# Binder edits against a phage virion morphogenesis protein

The target is the phage virion morphogenesis protein from Parvibaculaceae; the sequence shown may be one domain of it.

Target sequence: MTGVSMELSIDDASVLAGLDALTDFSRDQSEVMDDIGASMVISTQQRFELGVGPDGTPWQPSERAEEVSGQTLIDTARLVQSITHEPGPSDVVWGTDVIYALPHQEGMTIHAKGGGSLRFRLPGGGFANVSSVDLPARPFLGVNGEDDALISEMFIEAILDRYNGAPGGAGGARP

Starting binder, a 63-residue minibinder: RDFDLHVRLRYDPDRGTLTAEIEPRPARDPVVVPADFFDDQPLAGPYRLEQGPDGTFYLEEIR

A model of the two together, with the target as the first chain:
């Protein structure tokens, strides 16, 4: 009995096209990054609607919002409407260009400079003067467990769509 | 567009990982803030927000 040789015919063109598509994806992921960024903008804006941080912890209500039965940080909508995203080939950013966002995100004590005072208008028409104000943390930026799951799912789906959508495949798996 | 505070999600091809980090902006020149800056009660006059070298924020009344 001579040695057994076995030739396997594999659809090399379909596999090679899929691997080529993944190589192109590894160099430029801007399409999926754009989709992720858009979803994270919506997730971030929803925190303003609910008045909650990324971990679901309710923000401390503001006195304004309690007095008028409104929503904390939404009176002028400036901060929430400033939330945008920008995709790159291997990253995406989402956030705000409002310079005073950091004090709200982290919470901090804001001081009057140089021994001056912070003057406030009171509801009854008077004024109050203080040397500092404690600004509570009202975080809105962050990636929670639901965001993490969505990001991972979107990225994996992009990989699979690129591999399966390569020439020689029409949405069906071709191993 | 310049962001003052943002999250950056980055793919690291060497590790095959996605990482997200909040990236605060460095200290900037002073800027005028709106009266509703605190959301609780409106400021009575115009104020300028600035960040000191230790990262602390200060408000100075504009005269």
């Amino acid at each position: 009995m001579t040695g057994v040789s076995m030739e396997l015919s594999i659809d090399d063109a379909s596999v090679l096209a899929g691997l080529d598509a993944l190589t192109d994806f590894s160099r430029d992921q801007s399409e999926v990054m754009d989709d992720i960024g858009a979803s994270m903008v919506i997730s971030t804006q929803q925190r303003f609607e609910l008045g909650v941080g990324p971990d679901g912890t309710p923000w401390q209500p503001s006195e304004r919002a309690e007095e008028v039965s409104g929503q904390t940080l939404i009176d002028t909508a400036r901060l929430v409407q400033s939330i945008t995203h920008e995709p790159g080939p291997s990253d995406v950013v989402w956030g705000t260009d409002v310079i005073y966002a950091l004090p709200h995100q982290e919470g901090m004590t804001i001081h009057a400079k140089g021994g001056g005072s912070l003057r406030f208008r009171l509801p009854g028409g008077g004024f109050a003067n203080v040397s500092s104000v404690d600004l509570p943390a009202r975080p809105f930026l962050g990636v929670n467990g639901e965001d993490d799951a969505l990001i991972s799912e979107m990225f994996i789906e992009a990989i699979l769509d690129r591999y399966n959508g390569a020439p020689g495949g029409a949405g069906g798996a071709r191993p | 567009r310049d962001f003052d505070l943002h999250v950056r999600l980055r793919y690291d091809p060497d590790r095959g990982t996605l990482t997200a980090e909040i990236e605060p902006r460095p200290a900037r020149d002073p800027v005028v803030v709106p009266a509703d800056f605190f959301d609780d009660q409106p400021l009575a006059g115009p104020y300028r927000l600035e960040q000191g070298p230790d990262g602390t924020f200060y408000l100075e009344e504009i005269r």

Every structure here, and every gain, loss or neutral result, is a computational estimate rather than a measurement.

## L9H

Binding verdict, L9H in the binder: worsened, by prediction. Residue 9 sits in the middle of the binder's first strand. In the starting design, which is the first working design, Leu9 lies against the target's Ile36, Val92, Trp94 and Ile151, and its backbone pairs with Val92. His9 keeps the backbone pairing and still touches Val92, Trp94 and Ile151, but it loses Ile36. Nearby, the binder's Tyr11 and Leu18 also let go of the target's Gln29 and Phe155. The likely reason is polarity: histidine is a poorer match than leucine for a greasy pocket. The working design keeps Leu9.

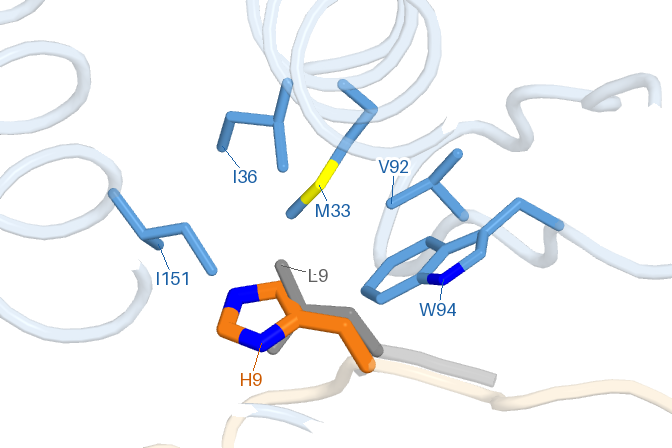
Close-up of L9H, with the old side chain in gray, the new one in orange and the target's Met33, Ile36, Val92, Trp94 and Ile151 in blue. The close-ups each come from a single predicted structure, whose polar contacts are dashed; the discussion ignores those that don't recur across predictions.

## Q41E

In the Q41E mutant, the interaction with the target is predicted to be preserved. Residue 41 is in the long loop between the binder's second and third strands. Gln41 hydrogen-bonds to the target's Glu63 and rests on Phe120. Glu41 loses that hydrogen bond and places a negative charge near the one on Glu63, which should be unfavorable. It still covers Phe120, though, and reaches Pro123 as well. One reading is that the added contact offsets the charge clash. The prediction shows no net benefit, so Gln41 stays in the working design.

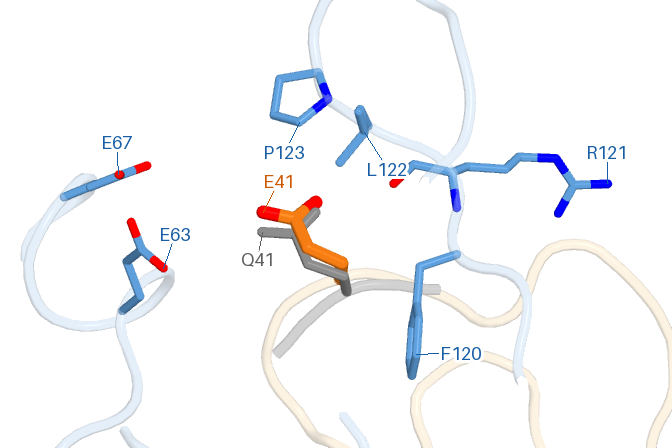
Close-up of Q41E beside the target's Glu63, Glu67, Phe120, Arg121, Leu122 and Pro123.

## V7I

The V7I mutant is predicted to keep the affinity of the running best. Residue 7 is on the first strand, two places before Leu9. Val7 pairs through its backbone with the target's Trp94, and its side chain rests on Trp94 and Leu141. Ile7 does all of this and extends to Gly142 and Val143. Elsewhere, the binder's Pro24 loses Leu102 and its Asp36 loses a hydrogen bond to Thr76. The edit swaps one hydrophobic side chain for a slightly larger one, so a small effect is unsurprising; the extra reach may simply be balanced by the losses. Val7 stays.

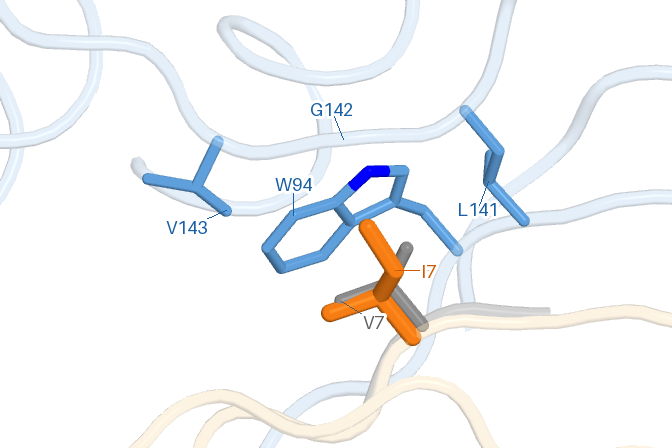
Close-up of V7I against the target's Trp94, Leu141, Gly142 and Val143.

## H6A + G16P + Y58D

If H6A + G16P + Y58D is applied to the binder, binding is predicted to go up. Residue 6 is on the first strand, where His6 leans on the target's Val93; Ala6 makes only light contact there and with Trp94, Gly95 and Leu141. Residue 16 is in a loop with no steady contact to the target, either as glycine or as proline. Residue 58 is on the fourth strand, where Tyr58 lies over His111 and Lys113; Asp58 gives up His111 but stays against Lys113.

An acidic side chain beside a lysine is a sensible pairing of opposite charges, which may contribute. The three edits arrive together, however, so the gain can't be assigned to any one of them. Ala6, Pro16 and Asp58 all enter the working design.

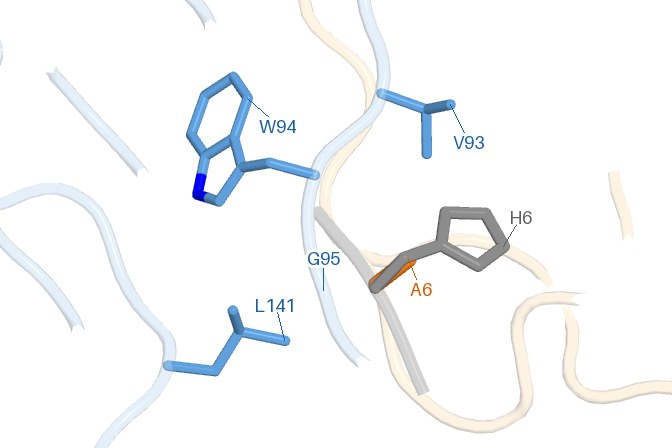
Close-up of H6A, one of the three edits, near the target's Val93, Trp94, Gly95 and Leu141.

## L9A + R25I

Binding verdict, L9A + R25I in the binder: worsened, by prediction. This mutant returns to position 9 with a much smaller side chain. Ala9 still pairs its backbone with the target's Val92 and touches Trp94, but its side chain no longer reaches Ile36, Val92 or Ile151. Residue 25 is on the second strand, and both Arg25 and Ile25 lie against Leu102, so little changes there.

The shrunken side chain at position 9 probably leaves the hydrophobic pocket underfilled, although the pair was not separated. The working design keeps Leu9 and Arg25.

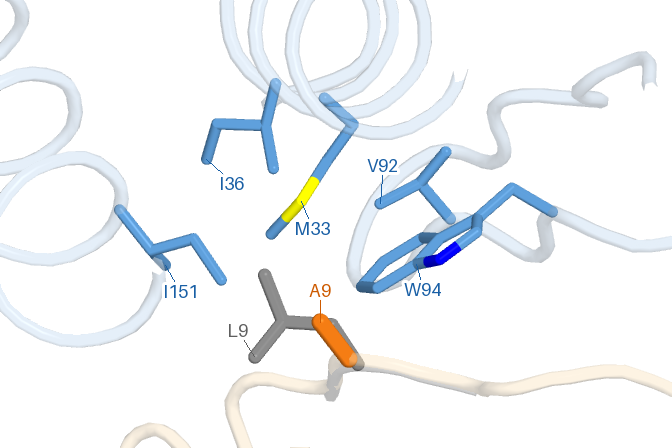
Close-up of L9A, from the L9A + R25I mutant, with the target's Met33, Ile36, Val92, Trp94 and Ile151.

## L9I + L49M + L59F

In the L9I + L49M + L59F mutant, the interaction with the target is predicted to be weakened. Ile9 keeps the backbone pairing with the target's Val92 and the packing on Trp94 and Ile151, but loses side-chain contact with Ile36 and Val92. Residue 49, on the third strand, shifts from Tyr100 to Ile99 as leucine becomes methionine. Residue 59, on the fourth strand, keeps its packing on Ile110 and Leu118 and its backbone pairing with His111 and Lys113. The binder's Glu60 also loses its salt bridge with Lys113.

All three replacements are hydrophobic, so polarity is not the issue. A poorer fit at position 9 is one possible cause, but the mutant can't single it out. None of the edits is carried forward.

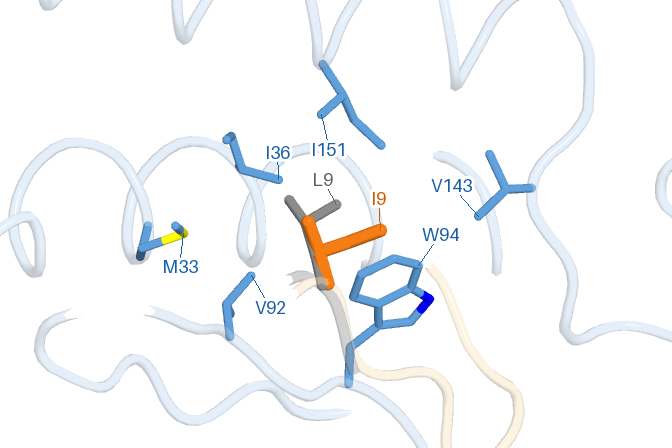
Close-up of L9I, from the triple mutant, with the target's Met33, Ile36, Val92, Trp94, Val143 and Ile151.

## P42L + A44Y

The P42L + A44Y mutant is predicted to lose affinity for the target. Both residues are in the long loop, just ahead of the third strand. Pro42 pairs through its backbone with the target's Arg121, and Leu42 does the same. Ala44 pairs with Arg119, sits against Arg119, Phe120 and Phe127, and makes a further backbone hydrogen bond to Arg121. Tyr44 keeps the Arg119 pairing but loses both Phe120 and the bond to Arg121.

The binder's Asp40 gains a salt bridge with Arg138, which evidently isn't enough. Tyrosine may be too bulky where alanine lies close to the target, though P42L could also contribute. Pro42 and Ala44 remain.

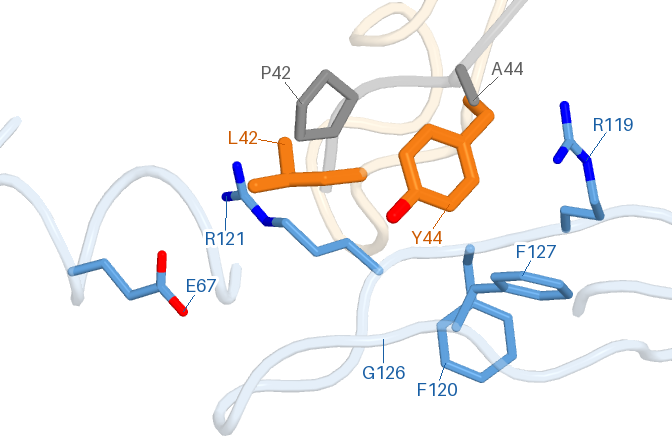
Close-up of A44Y + P42L around the target's Glu67, Arg119, Phe120, Arg121, Gly126 and Phe127.

## L5S + L43R + F57Y

If L5S + L43R + F57Y is applied to the binder, binding is predicted to go down. Leu5, on the first strand, packs against the target's Ala101, Leu102, Gln105, Phe140 and Leu141. Ser5 retains only its backbone pairing with Thr96. Leu43, in the long loop, covers Phe120; Arg43 trades that for a salt bridge with Asp75. Phe57, on the fourth strand, covers Leu102, Pro103, Met108 and Ile110 and pairs through its backbone with His111. Tyr57 loses Pro103 and the pairing.

The clearest loss is at position 5, where a small polar side chain replaces a hydrophobic one. Even so, the effects of the three edits remain entangled. The working design is unchanged.

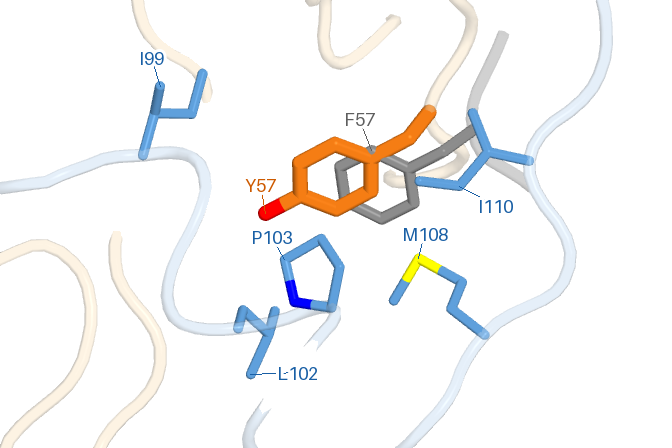
Close-up of F57Y, from the triple mutant, with the target's Ile99, Leu102, Pro103, Met108 and Ile110.

## E50P

Binding verdict, E50P in the binder: steady, by prediction. Residue 50 is on the third strand, where Glu50 forms a salt bridge with the target's Lys113. Pro50 still touches Lys113 but can't form the salt bridge. Meanwhile the binder's Asp58 picks up hydrogen bonds to His111, and Leu49 loses Tyr100.

Lys113 still has the acidic Asp58 and Glu60 close by, which may be why losing one negative charge costs so little. With no predicted gain, Glu50 stays.

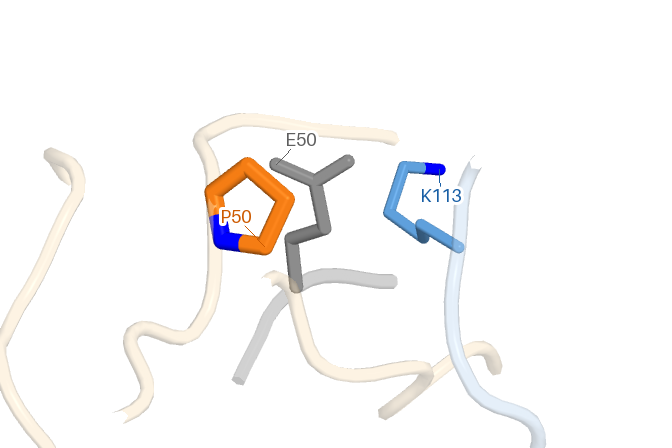
Close-up of E50P beside the target's Lys113.

## F3P + A44D

In the F3P + A44D mutant, the interaction with the target is predicted to be weakened. Residue 3 is in the loop leading into the first strand. Phe3 spreads over the target's Thr84, His85, Glu86, Val93, Trp94, Gly95 and Thr96; Pro3 touches only Val93 and Thr96. At position 44, Asp44 gains a salt bridge with Arg119 and keeps the backbone pairing there, but loses Phe120 and the backbone hydrogen bond to Arg121.

The new salt bridge does not rescue the mutant. Loss of the broad aromatic surface at position 3 is a plausible reason, though A44D may share the blame. Phe3 and Ala44 stay.

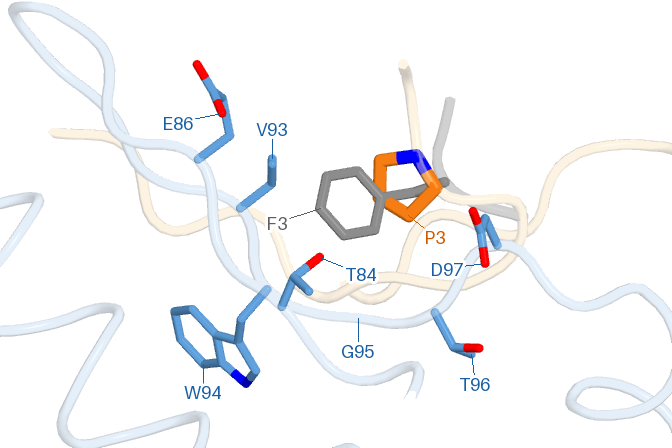
Close-up of F3P, from the double mutant, with the target's Thr84, Glu86, Val93, Trp94, Gly95, Thr96 and Asp97.

## D4L

The D4L mutant is predicted to gain affinity for the target. Residue 4 opens the first strand. Asp4 pairs through its backbone with the target's Thr96 and lies against Asp97, Val98 and Ile99. Leu4 keeps the pairing and still meets Asp97 and Ile99, giving up only Val98. Around it, the binder's Pro24 gains Leu102 and Ala27 gains Ile99.

The edit removes a negative charge from beside the target's own Asp97, which probably relieves repulsion. Because it is tested alone, the predicted gain belongs to D4L itself. Leu4 joins the working design.

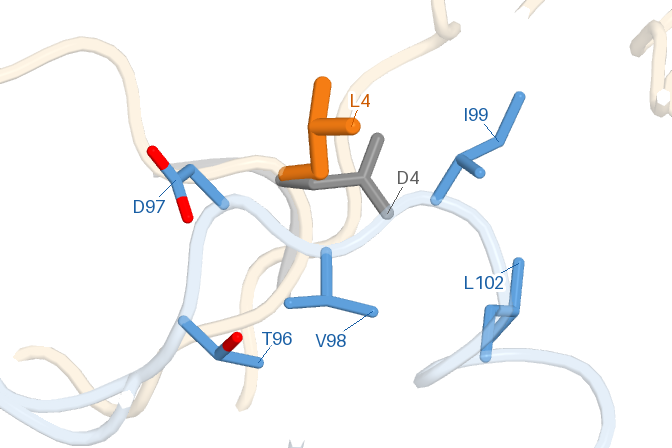
Close-up of D4L with the target's Thr96, Asp97, Val98, Ile99 and Leu102.

## R10V + F38M

If R10V + F38M is applied to the binder, binding is predicted to go up. Residue 10 is on the first strand, and both Arg10 and Val10 lie against the target's Asp91. Residue 38 is in the long loop, where both Phe38 and Met38 cover Phe120, Val133 and Leu135. Small shifts appear elsewhere: the binder's Arg1 gains a backbone hydrogen bond to Glu86, and Asp40 moves from Ser62 to Glu63.

The contacts do not explain the improvement. Removing a positive charge near Asp91 might even be expected to hurt. The two edits are also untested apart, so the credit stays shared. Val10 and Met38 both enter the working design.

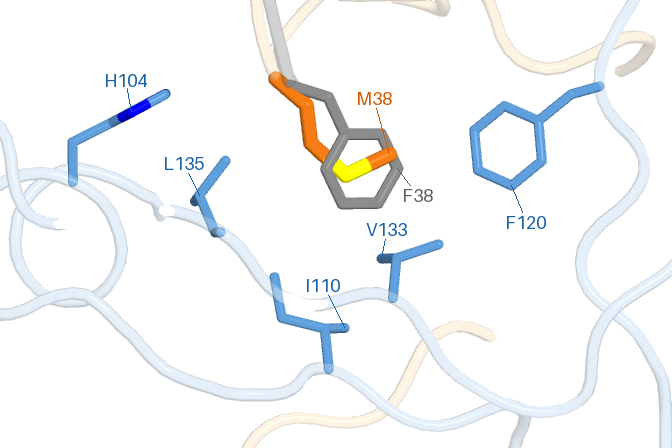
Close-up of F38M, from the double mutant, with the target's His104, Ile110, Phe120, Val133 and Leu135.

## F3T + Q41I + L59F

Binding verdict, F3T + Q41I + L59F in the binder: much worsened, by prediction. Thr3 keeps only the target's Thr96 from the wide patch that Phe3 covers. Ile41 can't make the side-chain hydrogen bond that Gln41 makes to Glu63, and it has only light contact with its surroundings. Phe59 keeps Ile110 and its backbone pairing but loses Leu118. The neighboring Phe57 also loses its backbone pairing with His111.

Replacing a large aromatic with a small polar residue at position 3 is likely to be costly, but three altered sites share this large predicted loss. The working design keeps Phe3, Gln41 and Leu59.

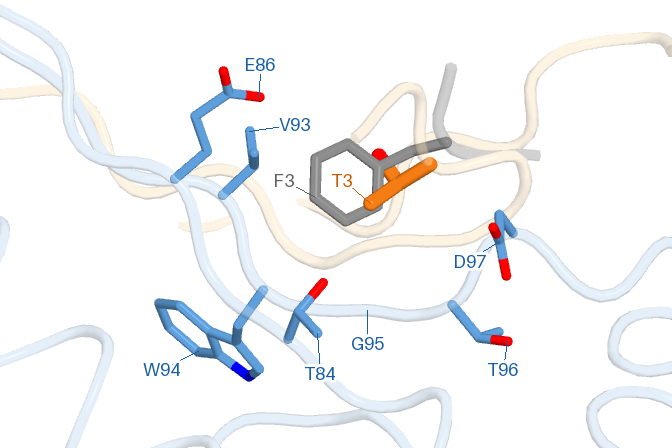
Close-up of F3T, from the triple mutant, with the target's Thr84, Glu86, Val93, Trp94, Gly95, Thr96 and Asp97.

## Y47H + L59K

In the Y47H + L59K mutant, the interaction with the target is predicted to be greatly weakened. Residue 47 is on the third strand. Tyr47's side chain hydrogen-bonds to the target's backbone at Ser117 and Arg119 and rests on Leu118; His47 has no steady contact at all. Lys59 still lies against Ile110 and Leu118, but the backbone pairing with His111 and Lys113 is gone.

A charged lysine suits that hydrophobic pair poorly, and the loss of Tyr47's contacts probably adds to the damage. Their separate shares are unknown. Tyr47 and Leu59 stay.

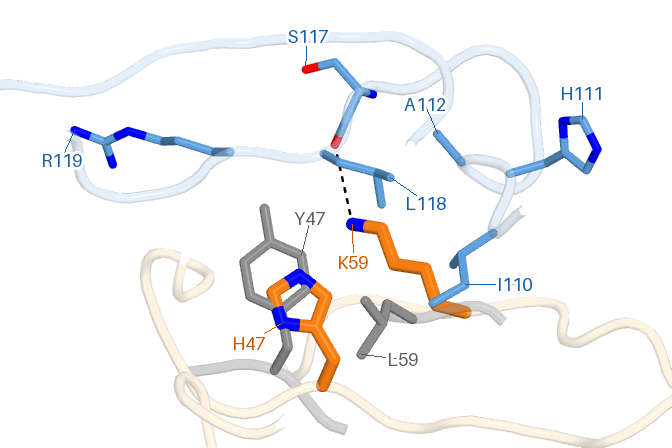
Close-up of L59K + Y47H with the target's Ile110, His111, Ala112, Ser117, Leu118 and Arg119.

## D2K + P42F + L43W

The D2K + P42F + L43W mutant is predicted to lose affinity for the target. Residue 2, near the binder's start, only grazes the target's Asp97, whether it is aspartate or lysine. Phe42 keeps the backbone pairing with Arg121 and adds packing on Arg64 and Arg121. Trp43 spreads from Phe120 to Leu118, Arg119, Val130 and Val133.

So the mutant gains contact yet fares worse. Met38 loses Phe120 in the process, which hints that the bulkier loop residues crowd their neighbors. That remains a guess, and the working design does not change.

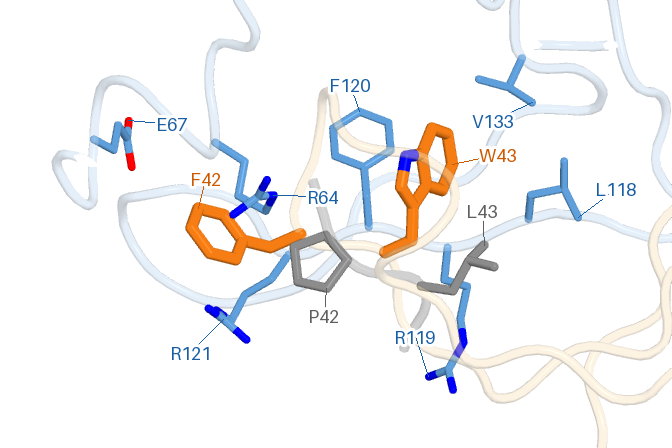
Close-up of L43W + P42F with the target's Arg64, Glu67, Leu118, Arg119, Phe120, Arg121 and Val133.

## L43W + D58Q + L59Y

If L43W + D58Q + L59Y is applied to the binder, binding is predicted to go down sharply. Trp43 covers the target's Leu118 as well as Phe120. Gln58 still touches Lys113, but without a negative charge. Tyr59 keeps its backbone pairing and its packing on Ile110 and Leu118, and adds His111 and Ala112. Elsewhere, Tyr47 loses its hydrogen bond to the backbone of Ser117, and Gln41 loses Pro123.

The missing charge beside Lys113 may matter, but the contacts do not account for so large a drop. Leu43, Asp58 and Leu59 are retained.

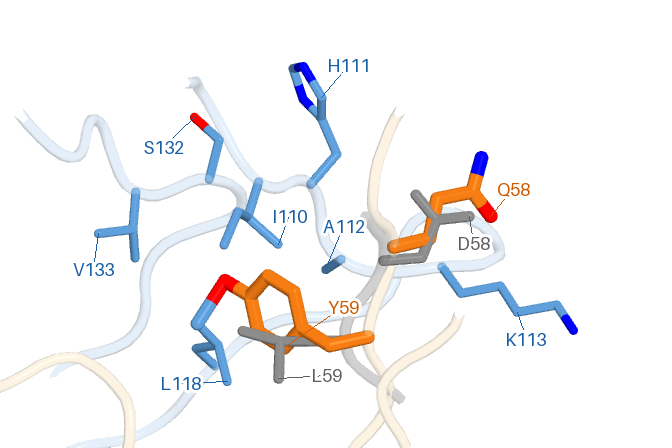
Close-up of L59Y + D58Q with the target's Ile110, His111, Ala112, Lys113, Leu118, Ser132 and Val133.

## The resulting design

The best design overall carries H6A + G16P + Y58D, D4L and R10V + F38M. It is predicted to bind far better than the starting binder.

Best binder: RDFLLAVRLVYDPDRPTLTAEIEPRPARDPVVVPADFMDDQPLAGPYRLEQGPDGTFDLEEIR

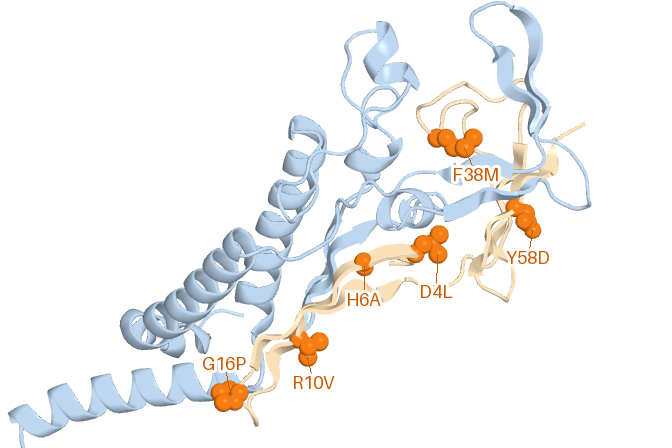
The whole complex, with the target in pale blue, the binder in pale orange and the side chains that differ from the start shown as orange spheres.

## What this target wants from a binder

The predictions favor a hydrophobic first strand. Position 9 calls for leucine: histidine alone is worse, and mutants carrying alanine or isoleucine there are worse too. Each of the three loses the target's Ile36. Position 7 accepts either valine or isoleucine. Position 4 favors leucine over aspartate, next to the target's Asp97. Leucine at position 5 and phenylalanine at position 3 also look worth keeping, though their replacements were only tested in company.

Across the long loop, the predictions favor restraint. Keep alanine at 44 and leucine at 43; mutants with bulky or charged replacements there all fare worse, again with other edits present. Position 41 tolerates glutamine or glutamate, while isoleucine appears only in a mutant that does much worse. Position 38 can be methionine, with its share of the gain unresolved.

On the third and fourth strands, Tyr47 and Leu59 appear to be anchors. Every mutant that alters Leu59 is predicted to be worse, whether the newcomer is aromatic or charged, but none changes it alone. Near the target's Lys113, acidic side chains are a reasonable choice, especially Asp58, though Glu50 on its own is dispensable.

Two cautions follow. Avoid putting polar or undersized side chains into the hydrophobic patches, and don't assume that more contact means better binding: the tryptophan mutants gain contact at position 43 and are still predicted to lose affinity.